Side-chain swaps in an antibody Fv designed against ClpS

Target, the ATP-dependent Clp protease adapter protein ClpS: MTRTTVTPRPQAKTRTERPKLYKVILLNDDFTPRDFVVTVLKGVFRMTEGEALGVMLTAHRRGACVVAVYTREVAETKAQQGTSAGQAAGYPLTFTTEREE

Starting antibody Fv: VH: QVQLVQSGAEVKKPGASVKVSCKASGYTFINWTIHWVRQAPGQGLEWMGRIQPRIGTTKYAPRLQDRVTMTRDTSTSTVYMELSSLRSEDTAVYYCARGKEGSGPFAYWGQGTTVTVSS VL: DVVMTQSPLSLPVTLGQPASISCKSSQSLLYDNGNTALNWFQQRPGQSPRRLIYEVSNRDSGVPDRFSGSGSGTDFTLKISRVEAEDVGVYYCMQRFGTSATFGQGTRLEIK

A model of the two together, with the target as the first chain:
């Protein structure tokens, strides 16, 4: 007997039960130091140093970078935590949320 | 190629308002902050503030914050700077500017917009 | 507010000779990570400003290597090793520490 794990494919019939997901987006702001951005990504988003550097560099190259995807309430909380860390240090560091489709 | 193209020269009377536009092209508009800098005749550069177009957040220089408003229209990739209660000392060339990957602000500049405030 | 003070304000130079422009900030521009938020700009007559140097000493693309920046903390210098006729204009230092930017008052470079 083969052991089968059935993972339902996201289909229209399951959409009413899936949580709506939200991206957290880091915005480049031209003022916040690169090292501080890495520190916040490690602390608030629990990234390794390599992951945090990659996100920071992407935000510098493209102007923005998706940091993580969560449910709405978690995404809003994390974005606010990251943004508040910038405010406490006197930087305009900003994380925003955007619905994922 | 990144381009910032500004609206044409304006002549205003004291007490009026002026709204200068800066149309961006050659990049993803909502990803990059736009700064405004002005220069009075024979004078140096003065930073006025900045806007992040994705969410419309602004920061203004304290000396101007009561009179300056920055907005954007994402459908036209355009930012606007409005300065109210104009005085003769607001006569200047007004520039928009954008940062560059990895090197920070003011790498790309608009052509400038001359605003003359005279009675 | 961070005040940026340039000297000299007027700099007449003989073609082919070196030029040096000083910029002093009212507070340190050094981040904890060793980065320094100091830029240099050139404005030729009748033109928009052009960034020459970012983060003290990094030349922007297309800037000739006769331009160099140095300094730390509160004291910064822009040098032109051999002044050319195209270098005529006004030079500004600028800080971008924290949430705002401020410029020095400018140094007018002229050929004498």

The site on ClpS includes a loop carrying Asp30, Phe31 and Pro33, followed by the helical residues Arg34 and Asp35. Another helical stretch presents His60, Arg61 and Arg62, strands supply Leu27, Thr96 and Glu98, and a further loop contributes Gly90, Tyr91 and Pro92. Antibody residues carry the prefix H: for the heavy chain or L: for the light chain, and residues without a prefix belong to the target. Numbering runs sequentially along each chain. All structures and effects on binding described here are computed predictions, with no laboratory measurement behind them. Each mutant is made from, and compared with, the running best, which at first is the starting design.

(1) L:Y31L replaces a CDR-L1 tyrosine that hydrogen-bonds to the backbone of Phe31 and rests against Pro33 and Tyr91. The mutant is predicted to bind more weakly and is set aside. Leucine only grazes Pro33, while elsewhere H:Asn31 gains contact with Alanine 64 of the target. Losing the hydroxyl and the aromatic ring may contribute, although the cost could also depend on how the interface settles around the replacement.

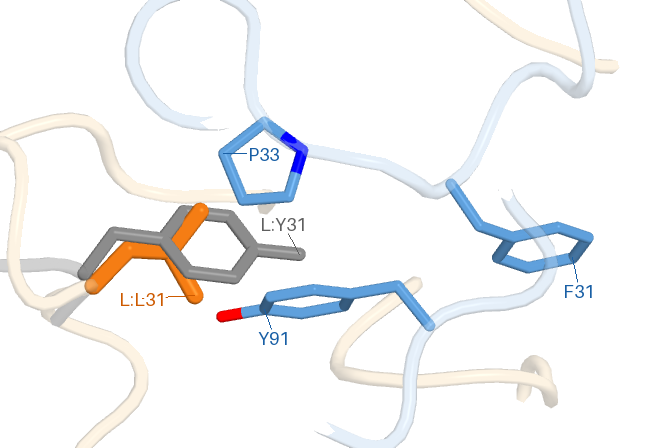
L:Y31L beside Phe31, Pro33 and Tyr91, with the old side chain in gray, the new one in orange and target residues in blue. Dashes in these pictures mark polar contacts in a single prediction; a bond that most other predictions lack is treated as absent in the text.

(2) H:R54Y changes a CDR-H2 arginine that lies against Leu27 and forms a salt bridge with Glu98. The result is a predicted loss, and the starting design stays. The calculation cannot place this mutant with confidence, so no contacts can be assigned to the tyrosine. A likely cause of the loss is that a neutral ring cannot supply the positive charge that pairs with Glu98.

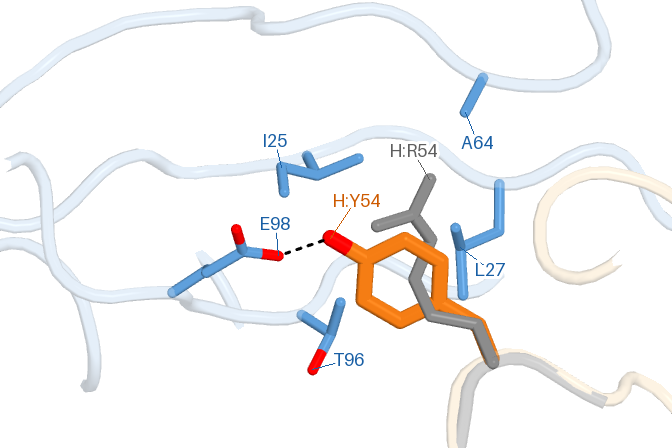
H:R54Y with the target residues Ile25, Leu27, Ala64, Thr96 and Glu98.

(3) L:Y31I puts a branched aliphatic residue in place of the tyrosine that bonds to the Phe31 backbone and touches Pro33 and Tyr91. The swap is predicted to be harmless, but brings no gain and is not kept. Isoleucine makes no lasting contact with the target. The backbone hydrogen bond of H:Gly102 moves from Arg34 to His60, H:Asn31 loses its bond to Arg62, H:Trp47 meets Phe31, and L:Arg96 comes near the similarly charged Arg34. This rearrangement may compensate for the missing tyrosine, but the contacts do not clearly explain why isoleucine fares better than leucine.

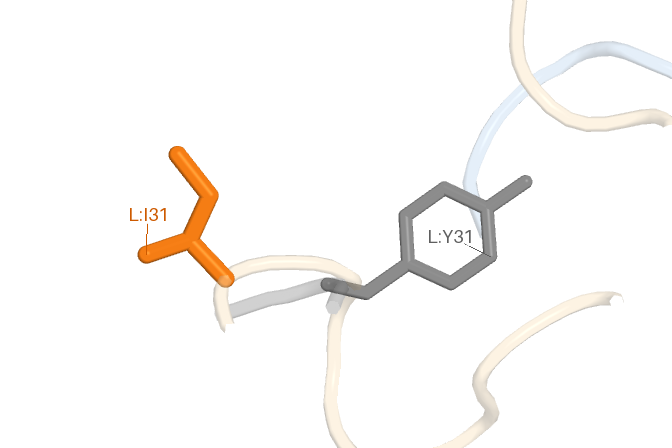
L:Y31I with the old binder laid onto the new pose, where no target residue is close enough to be drawn.

(4) L:E55Q turns the CDR-L2 glutamate that forms a salt bridge with Arg34 into its amide counterpart. The calculation strongly disfavors the mutant, and the glutamate is retained. No reliable bound arrangement emerges. Because glutamine has nearly the same size and shape and can still form hydrogen bonds, the negative charge facing Arg34 is probably what matters.

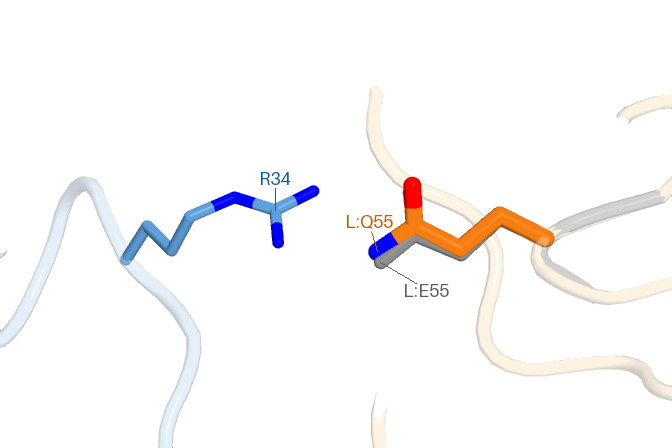
L:E55Q near Arg34, with the mutant laid onto the earlier design's pose.

(5) H:R54I substitutes isoleucine for the arginine that touches Leu27 and pairs with Glu98. This mutant scores far below the running best and is dropped. Its position on the target is uncertain. A hydrophobic side chain might suit Leu27, but isoleucine, like tyrosine, offers Glu98 no opposite charge, which suggests that the salt bridge is the more valuable interaction.

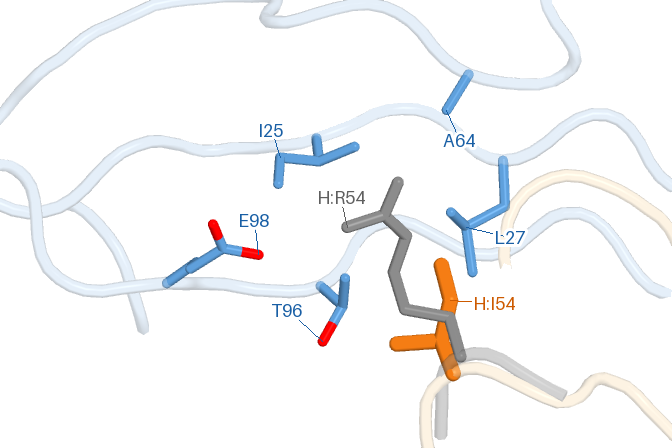
H:R54I laid onto the earlier design's pose, with Leu27, Thr96 and Glu98 among the target residues drawn.

(6) L:T99Q lengthens a polar CDR-L3 side chain that sits against Tyr91 and Pro92. The mutant is predicted to bind much more tightly and becomes the running best. Glutamine keeps both contacts and also reaches Gly90, touching it and hydrogen-bonding to its backbone. A slender, flexible side chain with greater reach plausibly fits this loop better, since glycine leaves the main chain accessible.

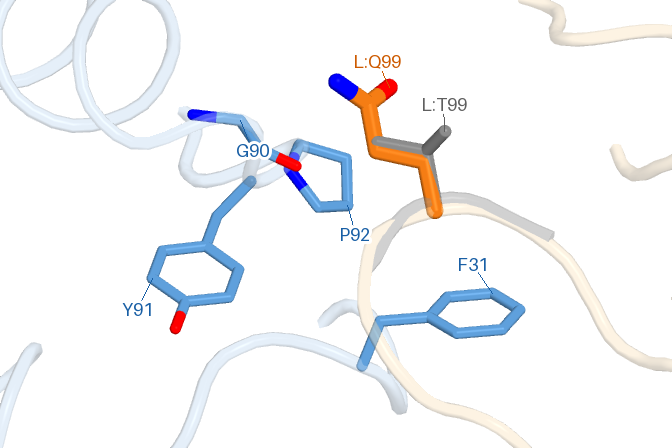
L:T99Q with Phe31, Gly90, Tyr91 and Pro92.

(7) H:E101M, made in the design carrying L:T99Q, replaces a CDR-H3 glutamate that leans on Arg61. The swap is predicted to be harmful and is not adopted. Methionine touches both His60 and Arg61, while L:Asn33 loses a hydrogen bond to Asp35. The added contact may be a poor exchange for an acidic group beside a helix bearing Arg61 and Arg62.

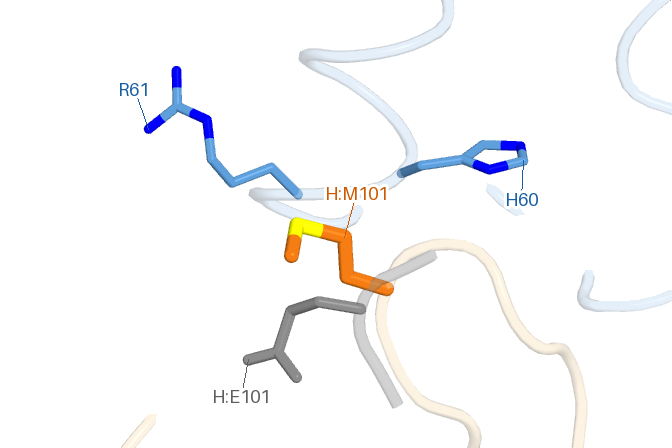
H:E101M next to His60 and Arg61.

(8) L:Q99W places tryptophan where glutamine bonds to the Gly90 backbone and contacts Gly90, Tyr91 and Pro92. A large predicted loss follows, so glutamine stays. Tryptophan reproduces all of these interactions, which leaves the loss unexplained by local contacts. Elsewhere, the H:Gly102 backbone gains a hydrogen bond to His60 and L:Asn33 loses its bond to Asp35, hinting that the bulky indole alters how the antibody sits.

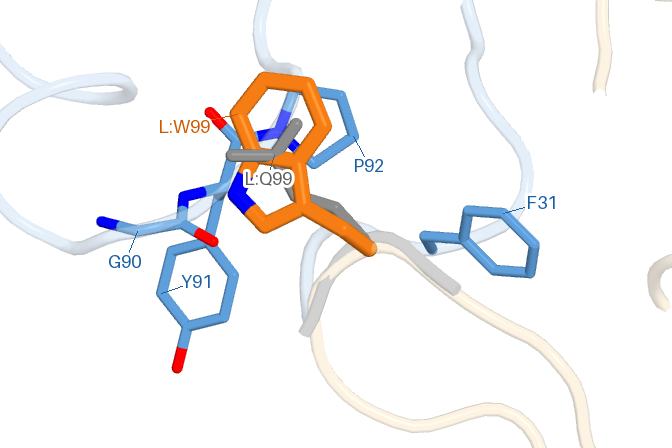
L:Q99W shown with Phe31, Gly90, Tyr91 and Pro92.

(9) L:N33A trims a CDR-L1 asparagine that touches and hydrogen-bonds to Asp35. The mutant scores about level with the running best, which is unchanged. Alanine bonds to Asp35 through its backbone. The neighboring L:Asp32 gains a hydrogen bond to the Arg34 backbone, but also meets Asp35, bringing like charges together. These changes may roughly cancel, and the asparagine side chain appears dispensable.

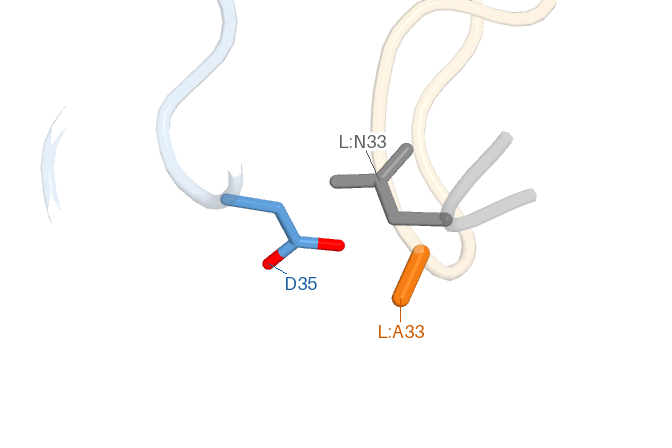
L:N33A beside Asp35.

(10) H:Q52I exchanges a CDR-H2 glutamine in contact with Leu27 for isoleucine. The mutant is predicted to bind far more weakly and is discarded. The modelled complex is too uncertain to show new contacts, so the cause remains open. Although a leucine is a natural partner for a hydrophobic residue, branching close to the backbone may fit poorly here, or the glutamine amide may help shape the antibody loop.

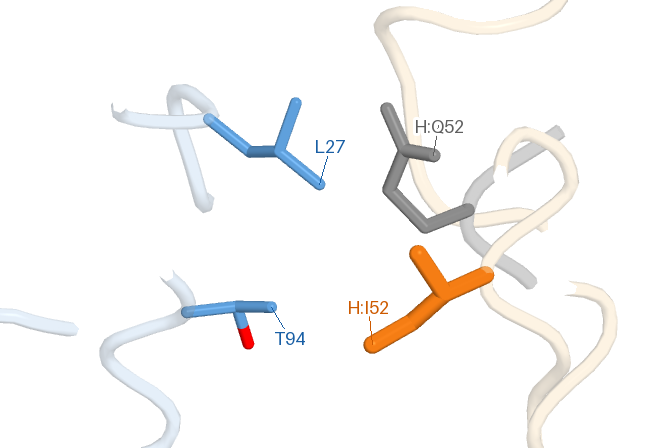
H:Q52I with Leu27 and Thr94.

(11) L:R96N replaces a CDR-L3 arginine that hydrogen-bonds to the Asp30 backbone and lies against Phe31. The calculation favors the swap, which joins L:T99Q in the running best. Asparagine preserves both interactions, and H:Arg50 now contacts Phe31 and Pro92. The hydrogen bond of L:Gln99 shifts from the backbone of Gly90 to that of Tyr91, H:Trp32 leaves Arg61, and L:Asn33 loses its bond to Asp35. One reading is that a compact, neutral residue does the same job while letting its neighbors settle around Phe31, and also removes positive charge from the vicinity of Arg34.

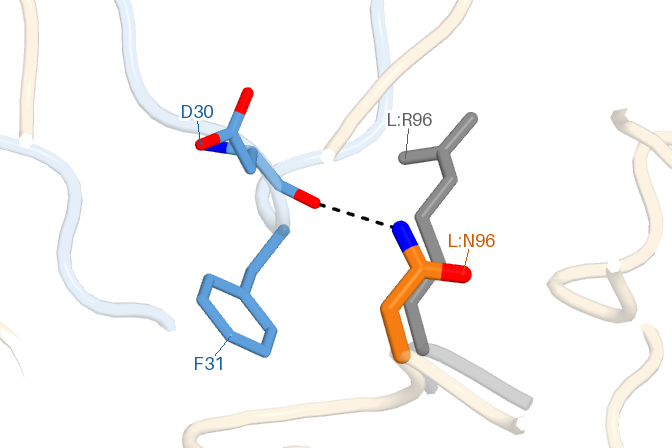
L:R96N alongside Asp30 and Phe31.

(12) H:E101D shortens the CDR-H3 glutamate that touches Arg61 by one methylene group. This gives a predicted gain and is carried forward with both light-chain swaps. The aspartate's backbone hydrogen-bonds to the backbone of His60. H:Trp32 regains Arg61 and bonds to the Arg62 backbone, while L:Gln99 gives up its bond to Tyr91. The shorter side chain probably lets the heavy chain fit more closely against this basic helix while keeping a complementary charge.

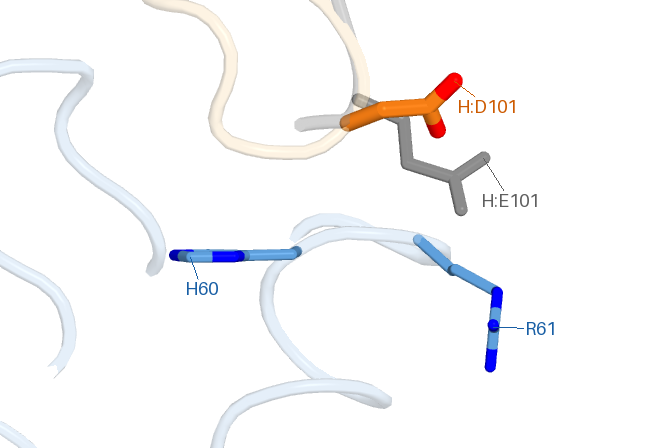
H:E101D with His60 and Arg61.

(13) H:R54E reverses the charge of the CDR-H2 arginine, whose contact in the running best is the salt bridge with Glu98. The swap is predicted to be very harmful, and arginine remains. The new carboxylate lies near that of Glu98, and the adjacent H:Ile55 loses both Leu27 and Thr96, although L:Gln99 recovers its bond to Gly90. Repulsion likely pushes this loop off the strands. Together with the tyrosine and isoleucine mutants, the result points to a need for positive charge here.

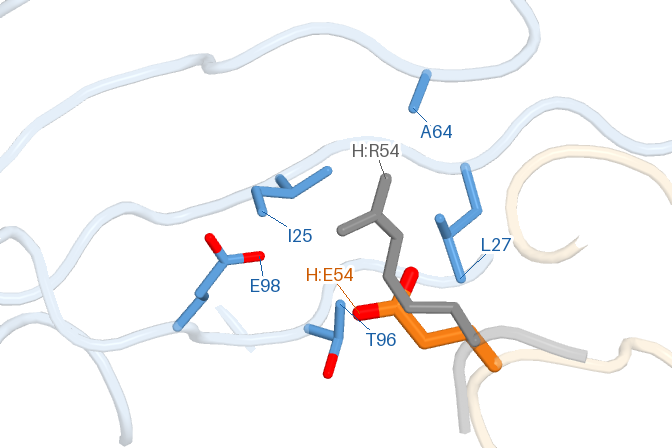
H:R54E shown with Ile25, Leu27, Ala64, Thr96 and Glu98.

(14) L:G98H adds a side chain to a CDR-L3 glycine that only brushes Phe31, Gly90, Tyr91 and Pro92. Predicted binding is essentially unchanged, and the swap is not kept. Histidine rests against Gly90 and Tyr91 and hydrogen-bonds to the Gly90 backbone. L:Gln99 also bonds to that backbone, and the H:Gly102 backbone bonds to Arg34. It is unclear why these additions bring no benefit, though giving up the conformational freedom of glycine could offset them.

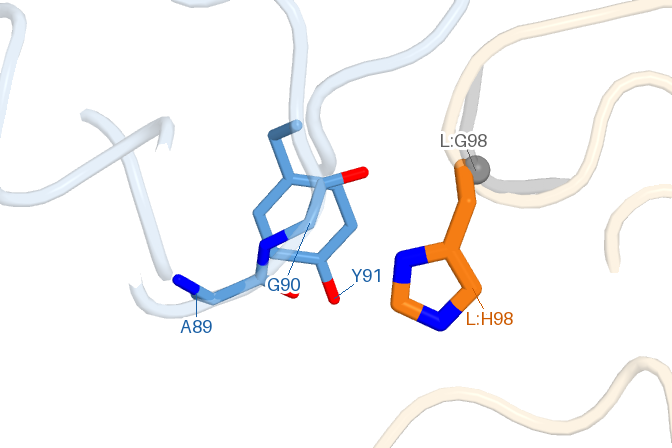
L:G98H beside Ala89, Gly90 and Tyr91.

(15) L:N35D introduces a negative charge at a CDR-L1 asparagine in marginal contact with Arg34. The calculation neither favors nor disfavors it, so the running best stands. The aspartate forms a salt bridge with Arg34. That arginine already pairs with L:Glu55, and a second acid may contribute only enough to repay the cost of shedding its surrounding water.

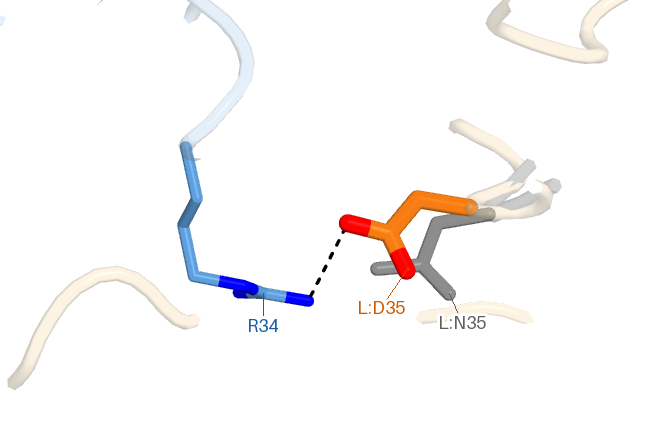
L:N35D next to Arg34.

(16) L:N33Q extends the CDR-L1 asparagine, which at this stage touches Asp35 without a hydrogen bond. There is no clear predicted gain or loss, and asparagine is retained. Glutamine makes the same contact with Asp35. As with alanine, the outcome suggests that side-chain length matters little at this position.

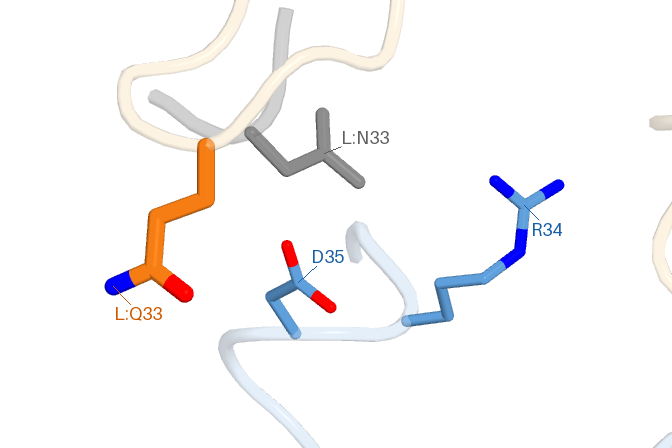
L:N33Q with Arg34 and Asp35.

(17) H:D101M puts methionine in place of the CDR-H3 aspartate whose backbone bonds to that of His60. The mutant scores far below the running best and is not adopted. Methionine touches His60, but the backbone hydrogen bond is gone. Having also fared worse than glutamate at this position, methionine seems unable to make up through nonpolar contact for the missing charge or the close fit of aspartate.

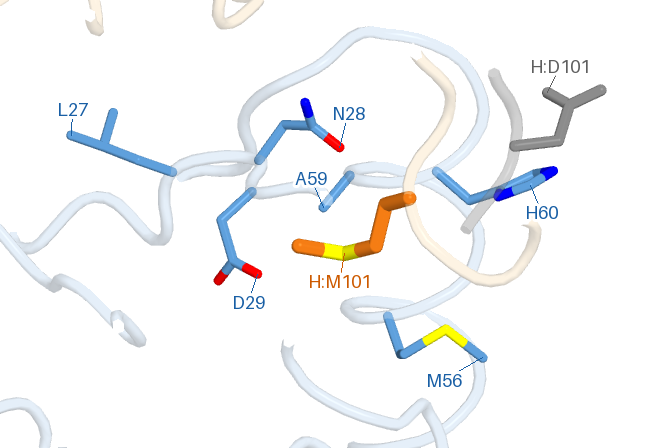
H:D101M with the old binder laid onto the new pose, showing Leu27, Asn28, Asp29, Met56, Ala59 and His60.

The best design overall is H:E101D/L:R96N/L:T99Q, which is predicted to bind much more tightly than the starting Fv and has a confidently modelled interface.

Final sequence: VH: QVQLVQSGAEVKKPGASVKVSCKASGYTFINWTIHWVRQAPGQGLEWMGRIQPRIGTTKYAPRLQDRVTMTRDTSTSTVYMELSSLRSEDTAVYYCARGKDGSGPFAYWGQGTTVTVSS VL: DVVMTQSPLSLPVTLGQPASISCKSSQSLLYDNGNTALNWFQQRPGQSPRRLIYEVSNRDSGVPDRFSGSGSGTDFTLKISRVEAEDVGVYYCMQNFGQSATFGQGTRLEIK

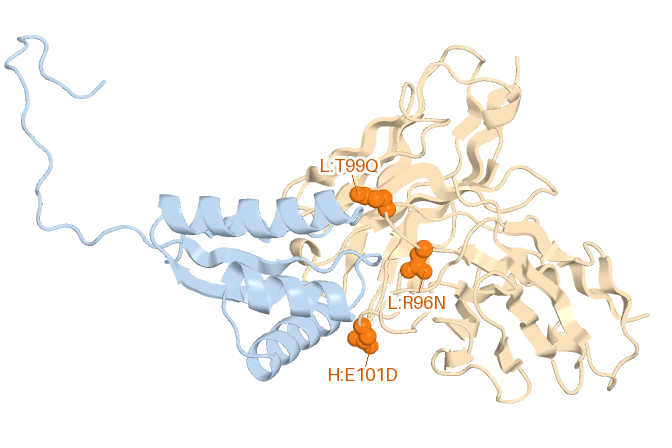
The whole final complex, with ClpS in pale blue, the antibody in pale orange and the side chains that differ from the start as orange spheres.

Against this face of ClpS, the predictions favor a binder that keeps two salt bridges, with a positive side chain at H:54 facing Glu98 and a negative one at L:55 facing Arg34. They also favor polar side chains of suitable length: glutamine at L:99 along Gly90, Tyr91 and Pro92, asparagine at L:96 against Asp30 and Phe31, aspartate at H:101 beside His60, and glutamine at H:52 against Leu27. Tyrosine is a reasonable choice at L:31, where isoleucine is tolerated and leucine is disfavored. The final model also has H:Asn31 and H:Trp32 bonding to the Arg62 backbone, H:His35 and H:Pro105 at Asp30, H:Arg50 against Phe31 and Pro92, and H:Ile55 against Leu27 and Thr96, although no swap tests their importance.

The predictions argue against removing either salt bridge, placing an acid opposite Glu98, or using isoleucine at H:52, methionine at H:101 or tryptophan at L:99. Positions L:33, L:35 and L:98 accept the swaps tried without benefit, even when a new hydrogen bond or salt bridge appears. On this target, matched charge and well-fitted side chains are a better guide to predicted binding than added contacts alone.